# Greasy Patches Among Positive Charges: An Antibody Meets an Anti-Sigma Factor Antagonist

How can one binding surface satisfy both oily and charged neighbors? The target is an anti-sigma factor antagonist from Alteromonadaceae, and the chosen site mixes hydrophobic helix faces with several arginines and lysines, beside a polar loop. A binder must bury grease against grease while offering the positive groups suitable partners. Every structure and every change in binding described here comes from a computer model's estimate; nothing has been tested at the bench.

The target sequence: MKISTQALPQNELLISIEGEFDALGCQSTKNEWDAISTQDNQLDIVLDLSATTFLDSSGVGAIVFLFKRIRAKRGSMKICGANGQPLELLDLLRVHRAIPITSSLHH

The starting antibody, heavy and light variable domains: VH: EVKLDETGGGLVQPGRPMKLSCVASGFTASELEANWVRQSPEKGLEWVAQISNKILQYETYYSDSVKGRFTISRDDSKSSVYLQMNNLRVEDMGIYYCTGFVDGLQYWGQGTSVTVSS VL: DVVMTQTPLSLPVSLGDQASISCRSSQSFPPDELNPDLRWYLQKPGQSPKVLIYKVSNRYSGVPDRFSGSGSGTDFTLKISRVEAEDLGVYFCSQEFGGSTTFGGGTKLEIK

In silico complex, binder last:
């Protein structure tokens, strides 16, 4: 699992996840994830899952954890580019009820 | 096999509290996303509140009409979901349904009647 | 605020007729959102609503194939190809939008 970040204007942060967003992936990237979630600034997150090949409950838990921290600081979060098995899991768990999910790529 | 059973409705005076319960059976309790939906002749069906499943960390959501007065909660050890309704108003009366989602399937209880009258 | 408008309010039919019920949303689903979670329900007297259709056109298990859903954007339709006595009751649509649910006002399907 690889995390890429790109700071955009107006406190927007693009986070791109490549590979398997699972328990091992979450553990190997914990420091990067924690650094994003502990920022004091109001931040608008775009989570790009277009290169994500697999998602499990650990990955969803990480997404929800970040969402709650960002919302507590009056930021926002949306998911873009999800397809295949990751999209099927997000739909089954009804993640779209909390976090907007779009099919288009943000950039 | 999946069943949602509401209890706790009845007559209550305006300004008083009431607590509804929903007992869920036929699945693992922590997998349930639970909702309360109410029905009245004047307003039809209205979504009231939601509590998410364990994976979504039990997040709660409320309609604007009840925010600050109603609290949804759950106790998975009792397979139960609750709606604490404080400062009840006449416009809150109706049939309250416990509804839920498990594995992408939606279920409805039979409803419990709430009458708000002095 | 999203408003769901159903027409007609009352639909008298003879058994065996085709019936068509309309649901219109005051806001279009954003074009880049995945399938709108538009649902159809039947409520019989003294019962809770029963889900028939989800995501516009998908039938729940056990729902007869004489029920079909269609539509896009703001306009959605439930069709019943041959009305049977067990189909009588009040039909509702619903839409999930931004973490909330909005229901239509209902359409009563009844015998002439």
């Amino acid at each position: 699992m690889k995390i890429s970040t790109q700071a955009l204007p107006q406190n927007e942060l693009l986070i791109s996840i490549e590979g398997e967003f699972d328990a091992l992936g979450c553990q190997s990237t914990k420091n990067e994830w924690d650094a994003i979630s502990t920022q004091d600034n109001q931040l608008d997150i775009v989570l790009d899952l277009s290169a994500t090949t697999f998602l499990d409950s650990s990955g969803v838990g990480a997404i929800v954890f970040l969402f709650k921290r960002i919302r507590a600081k009056r930021g926002s979060m949306k998911i873009c580019g999800a397809n295949g098995q990751p999209l099927e899991l997000l739909d089954l768990l009804r993640v779209h009820r909390a976090i907007p999910i779009t099919s288009s790529l943000h950039h | 096999e999946v069943k949602l059973d509401e209890t706790g409705g009845g007559l209550v005076q305006p300004g008083r509290p009431m607590k509804l319960s929903c007992v869920a059976s036929g699945f693992t309790a922590s997998e349930l996303e639970a909702n309360w939906v109410r029905q009245s002749p004047e307003k039809g069906l209205e979504w009231v509140a939601q509590i998410s499943n364990k994976i979504l960390q039990y997040e709660t959501y409320y309609s604007d009409s009840v925010k600050g007065r109603f609290t949804i909660s759950r106790d998975d050890s009792k397979s139960s979901v609750y709606l604490q309704m404080n400062n009840l108003r006449v416009e809150d009366m109706g049939i309250y349904y416990c509804t839920g989602f498990v594995d992408g399937l939606q279920y409805w209880g039979q409803g419990t009647s709430v009458t708000v009258s002095s | 605020d999203v408003v769901m408008t159903q027409t007609p309010l009352s639909l008298p039919v003879s058994l065996g007729d085709q019936a068509s019920i309309s649901c219109r949303s005051s806001q279009s689903f954003p074009p880049d959102e995945l399938n709108p979670d538009l649902r159809w329900y039947l409520q019989k007297p003294g019962q809770s609503p029963k889900v028939l259709i989800y995501k516009v056109s998908n039938r729940y298990s056990g729902v007869p194939d004489r029920f079909s859903g269609s539509g896009s954007g703001t306009d959605f339709t439930l069709k019943i190809s041959r009305v049977e006595a067990e189909d009588l009751g009040v039909y509702f649509c619903s839409q999930e939008f931004g973490g909330s649910t909005t229901f239509g006002g209902g359409t009563k399907l009844e015998i002439k």

Residues are numbered sequentially along each chain shown, not by an antibody scheme. H: and L: mark the binder's heavy and light chains; residues without a prefix belong to the target.

In the starting model, H:I55 and H:L56 lie on the hydrophobic patch of V60, L93 and V95. H:E33, H:E59, L:D37 and L:E96 form salt bridges with the basic residues K68, R71, R94 and R97. L:D32 and L:L34 meet the loop at T102 and S103. Each round changes the running best, which at first is this design.

## The Heavy CDR2 Tip and Light CDR1

What happens if the heavy CDR2 tip and light CDR3 both gain bulk, through H:L56Y + L:G99I?

Prediction: binding is much weaker, so the starting design remains the running best. H:L56 packs on V95; the tyrosine packs on V64 instead, and its backbone hydrogen-bonds to K68. L:I99 gains packing and a backbone hydrogen bond at R97, but H:I55 loses V60 and H:Q57 loses its packing on V64. Tyrosine's larger size may disturb this patch, though the two substitutions are not separated.

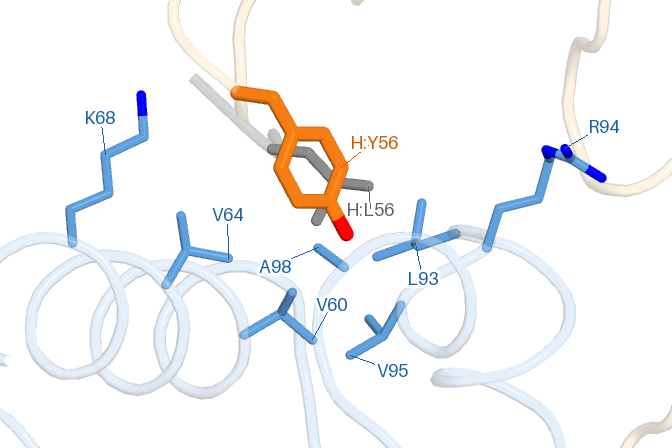
Close-up of H:L56Y with target residues V60, V64, K68, L93, R94, V95 and A98; the old side chain is gray, the new one orange and the target blue. Throughout, dashed lines are the polar contacts of just the one model drawn; only those that persist from model to model count as bonds in the text.

Light CDR1 holds an asparagine with no steady target contact. What does L:N35L do?

Prediction: binding is stronger, and L:L35 enters the running best. The leucine packs on L87, D91 and H96, where asparagine made no lasting contact. Nearby, L:D32 gains side-chain hydrogen bonds at S103 and S104, while L:E96 loses its packing on R97. A likely reason is that a hydrophobic side chain suits the oily surface of L87 better than a polar amide.

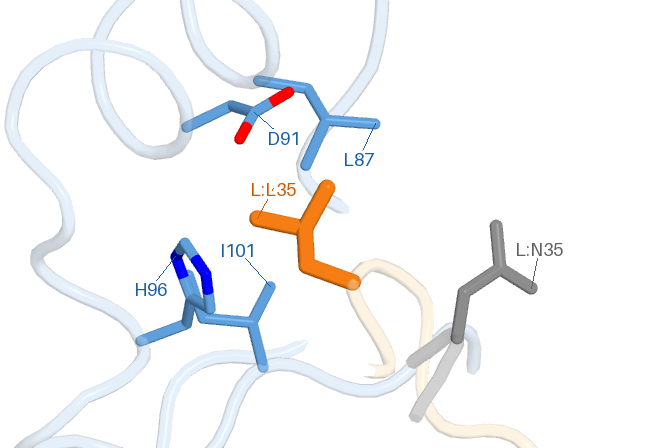
Close-up of L:N35L with target residues L87, D91, H96 and I101, the old binder laid onto the new pose.

Can smaller hydrophobic residues serve in two heavy-chain loops at once, as in H:L56V + H:F101L?

Prediction: much weaker binding, and the running best is unchanged. H:V56 only grazes V64, L93, V95 and A98, where leucine packs firmly on V95. H:L101 still packs on R94, as phenylalanine does. L:D32 also loses its side-chain bonds to S103, and L:G99 its backbone pairing with R97. Valine's shorter side chain probably fills the patch less well, but the pair leaves each share unknown.

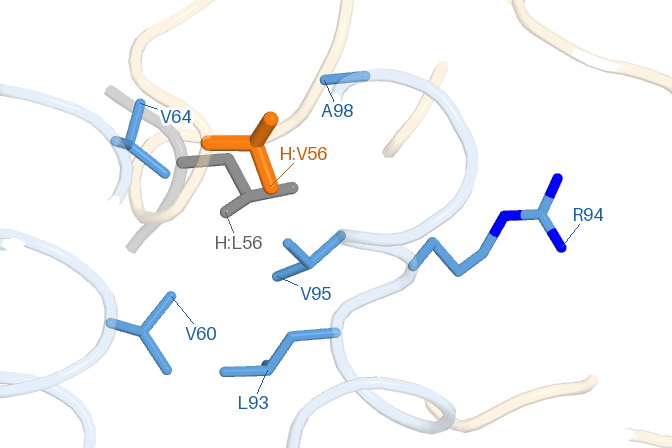
Close-up of H:L56V with target residues V60, V64, L93, R94, V95 and A98.

What if heavy CDR3 gains a negative charge and light CDR1 an aromatic ring, through H:G104E + L:L35F?

Prediction: binding falls to much weaker, and neither substitution is kept. The antibody settles in a different pose: L:F35 packs on V64, F67, A98 and I99 instead of L87, D91 and H96, while H:E104 makes only slight contact with R97 and A98. Both new side chains are larger than the old ones, which may be why the original fit is lost; the model cannot say which matters more.

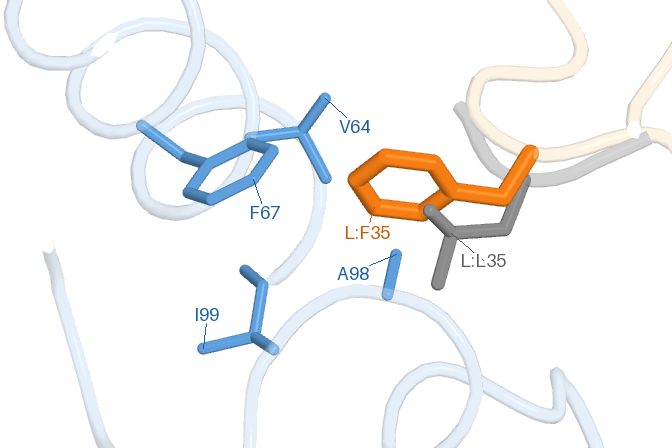
Close-up of L:L35F with target residues V64, F67, A98 and I99, the old binder laid onto the new pose.

## Light CDR1 Meets Heavy CDR1

L:L34 sits beside the target's polar loop. Does the larger ring of L:L34F suit it?

Prediction: binding is weaker, so leucine stays. L:L34 packs on L87, I101, T102 and S103 and pairs backbone to backbone with I101. Phenylalanine keeps only the packing on L87. L:D32 loses hydrogen bonds to S103 and S104 as well, though L:E96 regains packing on R97. The ring is probably too large to sit against the loop as leucine does.

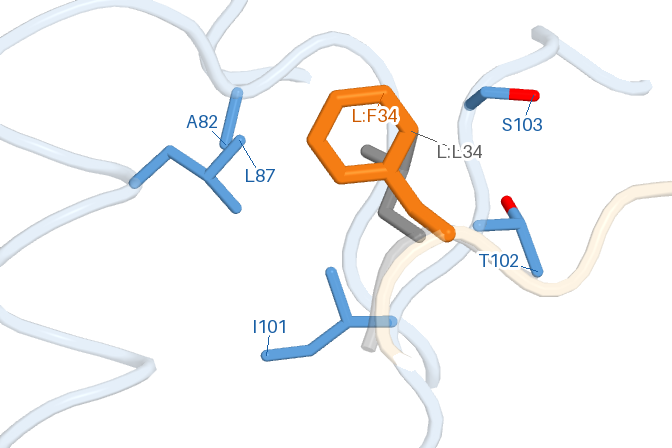
Close-up of L:L34F with target residues A82, L87, I101, T102 and S103.

In heavy CDR1, can a broad aromatic side chain replace an acid, as in H:E33W?

Prediction: the model expects weaker binding, and the running best stands. H:E33 packs on R94 and forms a salt bridge with it. Tryptophan packs on both R94 and R97, and its side chain hydrogen-bonds to the backbone of L93, yet the salt bridge is gone. L:D32 also loses its side-chain bonds to S103. The missing negative charge beside arginine is the plainest explanation.

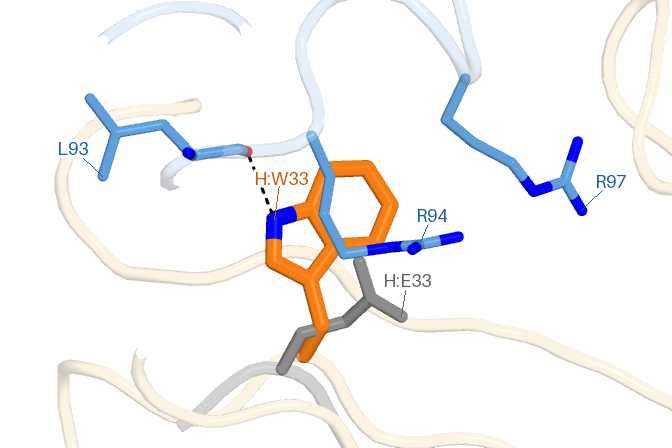
Close-up of H:E33W with target residues L93, R94 and R97.

How do two changes of charge fare together, in H:F101R + L:D32N?

Prediction: weaker, with neither substitution retained. H:R101 still packs on R94 but places like charge close to it. L:N32 keeps its packing on T102 and its backbone pairing with S103, but loses the aspartate side chain's hydrogen bonds to S103 and S104. Contacts from L:D37 to H96 and L:T101 to R97 disappear too. Repulsion between arginines may contribute, but this round cannot isolate it.

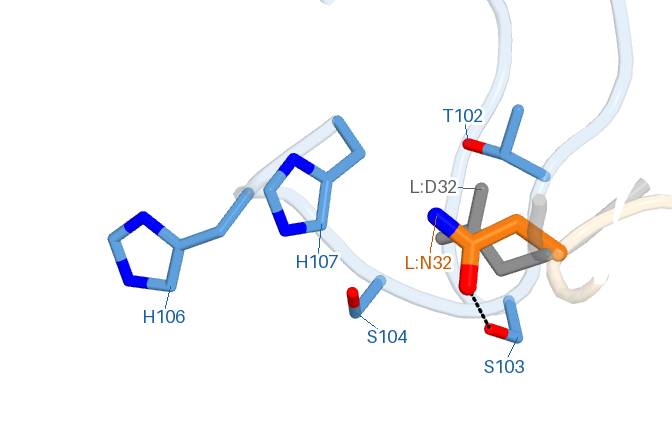
Close-up of L:D32N with target residues T102, S103, S104, H106 and H107.

Would a plain hydrophobic side chain do at the heavy CDR1 position, as in H:E33L?

Prediction: binding is again weaker than the running best, which keeps its glutamate. Leucine still packs on R94 but cannot form the salt bridge, and L:D37 loses a hydrogen bond to H96. As with tryptophan, packing alone does not seem to make up for the lost negative charge.

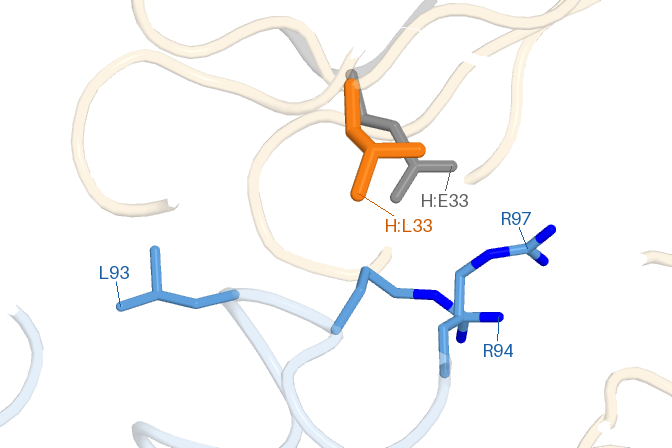
Close-up of H:E33L with target residues L93, R94 and R97.

## Heavy CDR3, Heavy CDR2 and Their Light-Chain Neighbors

H:G104 barely reaches L92. Does giving it a large side chain, through H:G104Y, help?

Prediction: no; binding is much weaker, and glycine remains. Tyrosine does pack on L92, and H:E33 gains a salt bridge with R97. But the whole pose shifts: H:I55 loses S57, H:E59 loses its packing on K68, and L:D32 loses a bond to the backbone of S103. The added bulk probably pushes the loop out of its earlier fit.

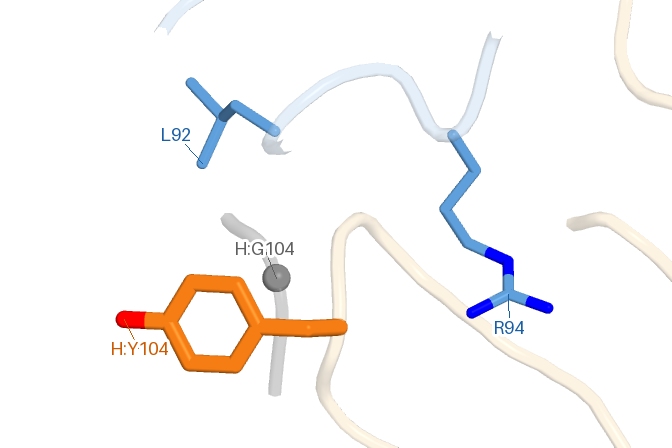
Close-up of H:G104Y with target residues L92 and R94.

What follows from a polar ring in heavy CDR2 and a missing side chain in light CDR1, H:L56H + L:D32G?

Prediction: much weaker binding, so the running best does not change. H:H56 still packs on V95, and its side chain hydrogen-bonds to the backbone of L93. L:G32, by contrast, keeps only slight contact with I101, T102 and S103, losing aspartate's hydrogen bonds to S103 and S104. Glycine has no side chain to make such bonds, a likely part of the loss, though histidine's share remains unclear.

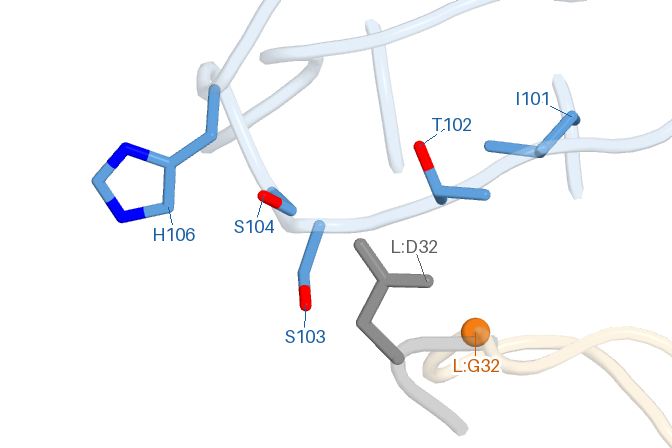
Close-up of L:D32G with target residues I101, T102, S103, S104 and H106.

Can heavy CDR2 take a positive charge while light CDR3 takes a small polar residue, as in H:Q57K + L:G99S?

Prediction: binding is much weaker, and both original residues stay. In the running best, H:Q57 packs on V64 and hydrogen-bonds to K68, and L:G99 pairs backbone to backbone with R97. In the new, different pose, H:K57 packs on L87 and L:S99 only skims R94. Lysine facing K68 would bring like charges together, which may disfavor the old pose, but serine's effect cannot be separated.

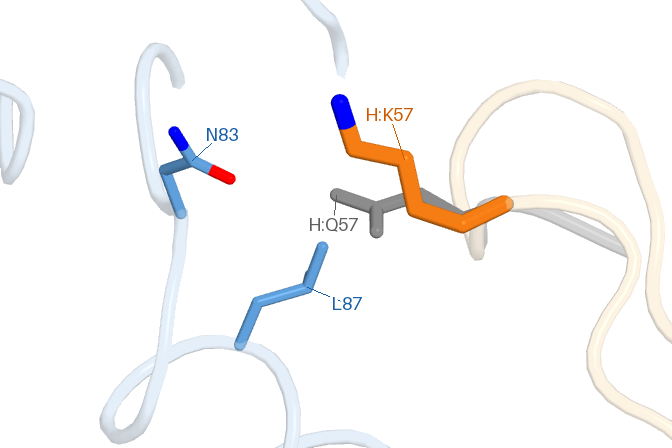
Close-up of H:Q57K with target residues N83 and L87, the old binder laid onto the new pose.

How does a shorter, uncharged heavy CDR1 residue pair with a larger light CDR3 one, in H:E33T + L:G99L?

Prediction: weaker, and the running best carries on unaltered. H:T33 makes no steady target contact, giving up glutamate's packing and salt bridge at R94. L:L99 keeps the backbone pairing with R97 and adds packing on A98, while H:W47 now packs on R97. The loss of negative charge at H:33 is a reasonable suspect, but the round does not test it alone.

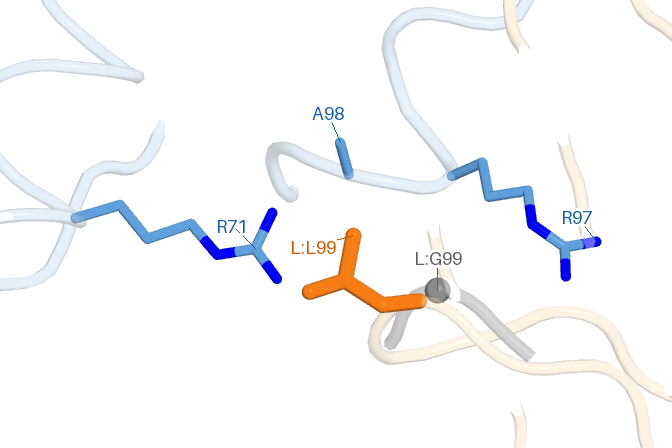
Close-up of L:G99L with target residues R71, R97 and A98.

## Light CDR3 beside R94 and R97

L:E96 lies between two arginines. Can an aromatic residue take over, as in L:E96Y?

Prediction: binding is weaker, so glutamate holds its place. It forms salt bridges with R94 and R97; tyrosine packs on R97, and its side chain hydrogen-bonds to that residue's backbone, but both salt bridges vanish. L:D32 also loses side-chain bonds to S103, and L:D37 its bond to H96. An uncharged ring probably answers two positive charges less well than an acid.

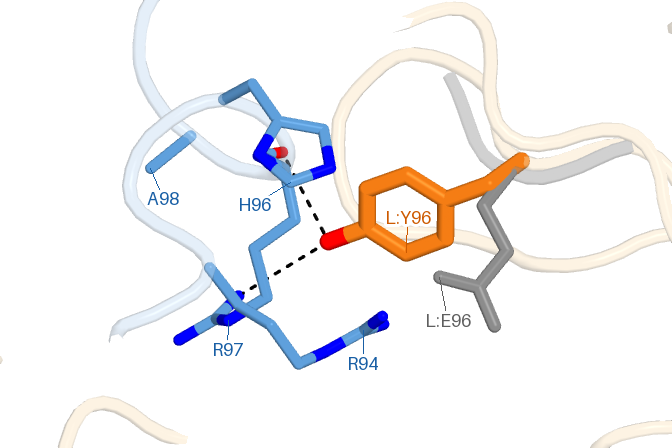
Close-up of L:E96Y with target residues R94, H96, R97 and A98.

What if light CDR1 gains an acid and light CDR3 a small hydroxyl, through L:P31E + L:G99S?

Prediction: stronger binding, and both substitutions join the running best. L:S99 keeps the backbone pairing with R97 and adds another backbone hydrogen bond to it. Around the same arginine, H:E33 gains a salt bridge, L:E96 packing and L:G98 a backbone bond. L:D32 loses a bond to the backbone of S104, and L:D37 its bond to H96. Denser contact at R97 may explain the gain, but L:31 touches nothing steadily before or after, so its contribution is unexplained.

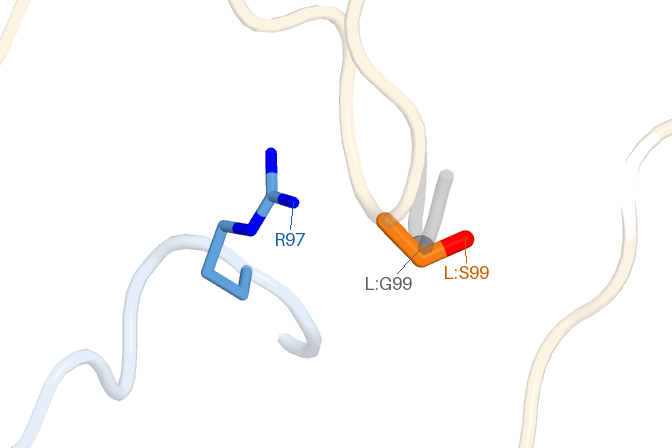
Close-up of L:G99S with target residue R97.

Is polarity enough beside the arginines, or does charge matter, as L:E96Q asks?

Prediction: binding is weaker, and the running best keeps L:E96. Glutamine still packs on R97 and hydrogen-bonds to R94, but the salt bridges with R94 and R97 are lost, along with a backbone bond from L:S99 to R97. Since the two side chains are similar in size, the missing negative charge is the likely reason.

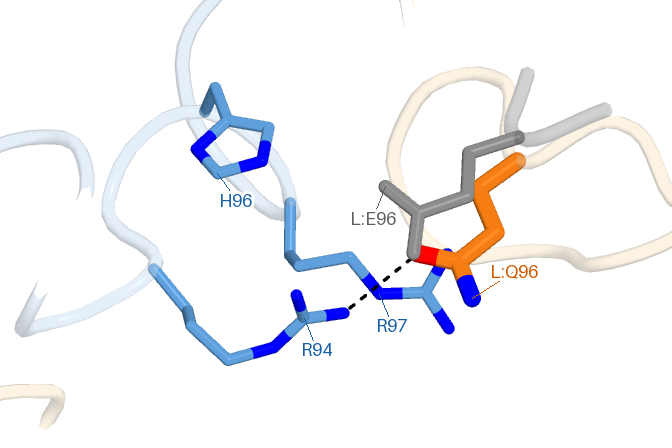
Close-up of L:E96Q with target residues R94, H96 and R97.

## The Design as a Whole

The overall best is the starting antibody carrying L:N35L + L:P31E + L:G99S. Its predicted binding is much stronger than the start's, and its modelled interface is confident.

The final antibody, heavy and light variable domains: VH: EVKLDETGGGLVQPGRPMKLSCVASGFTASELEANWVRQSPEKGLEWVAQISNKILQYETYYSDSVKGRFTISRDDSKSSVYLQMNNLRVEDMGIYYCTGFVDGLQYWGQGTSVTVSS VL: DVVMTQTPLSLPVSLGDQASISCRSSQSFPEDELLPDLRWYLQKPGQSPKVLIYKVSNRYSGVPDRFSGSGSGTDFTLKISRVEAEDLGVYFCSQEFGSSTTFGGGTKLEIK

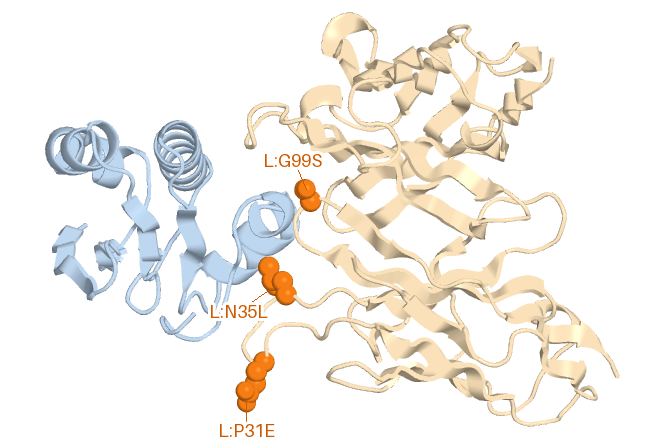
The whole final complex, target pale blue and binder pale orange, with side chains that differ from the start shown as orange spheres.

## What This Target Wants from a Binder

The predictions favor negative charge facing R94 and R97. At H:33 and L:96, glutamate outperforms every replacement tried, including ones that keep packing or hydrogen bonds; only the threonine at H:33 was tested in company. L:D32 appears useful for its hydrogen bonds to the S103 and S104 loop, although both of its replacements came with a second substitution.

The greasy surfaces favor leucine of the right size. L:L35 covers L87 and its neighbors better than asparagine, and L:L34 beats phenylalanine against the loop. H:L56 on V95 looks similarly well suited, since tyrosine, valine and histidine all appear in weaker designs, but never alone.

Avoid bulk at H:104, where tyrosine alone is predicted to be costly, and be wary of added positive charge at H:57 and H:101, where the evidence is mixed with other changes. At L:99, serine appears in both a stronger and a much weaker design, so its value depends on its company or remains hidden by it. More contacts, the predictions suggest, do not replace the right charge, size and pose.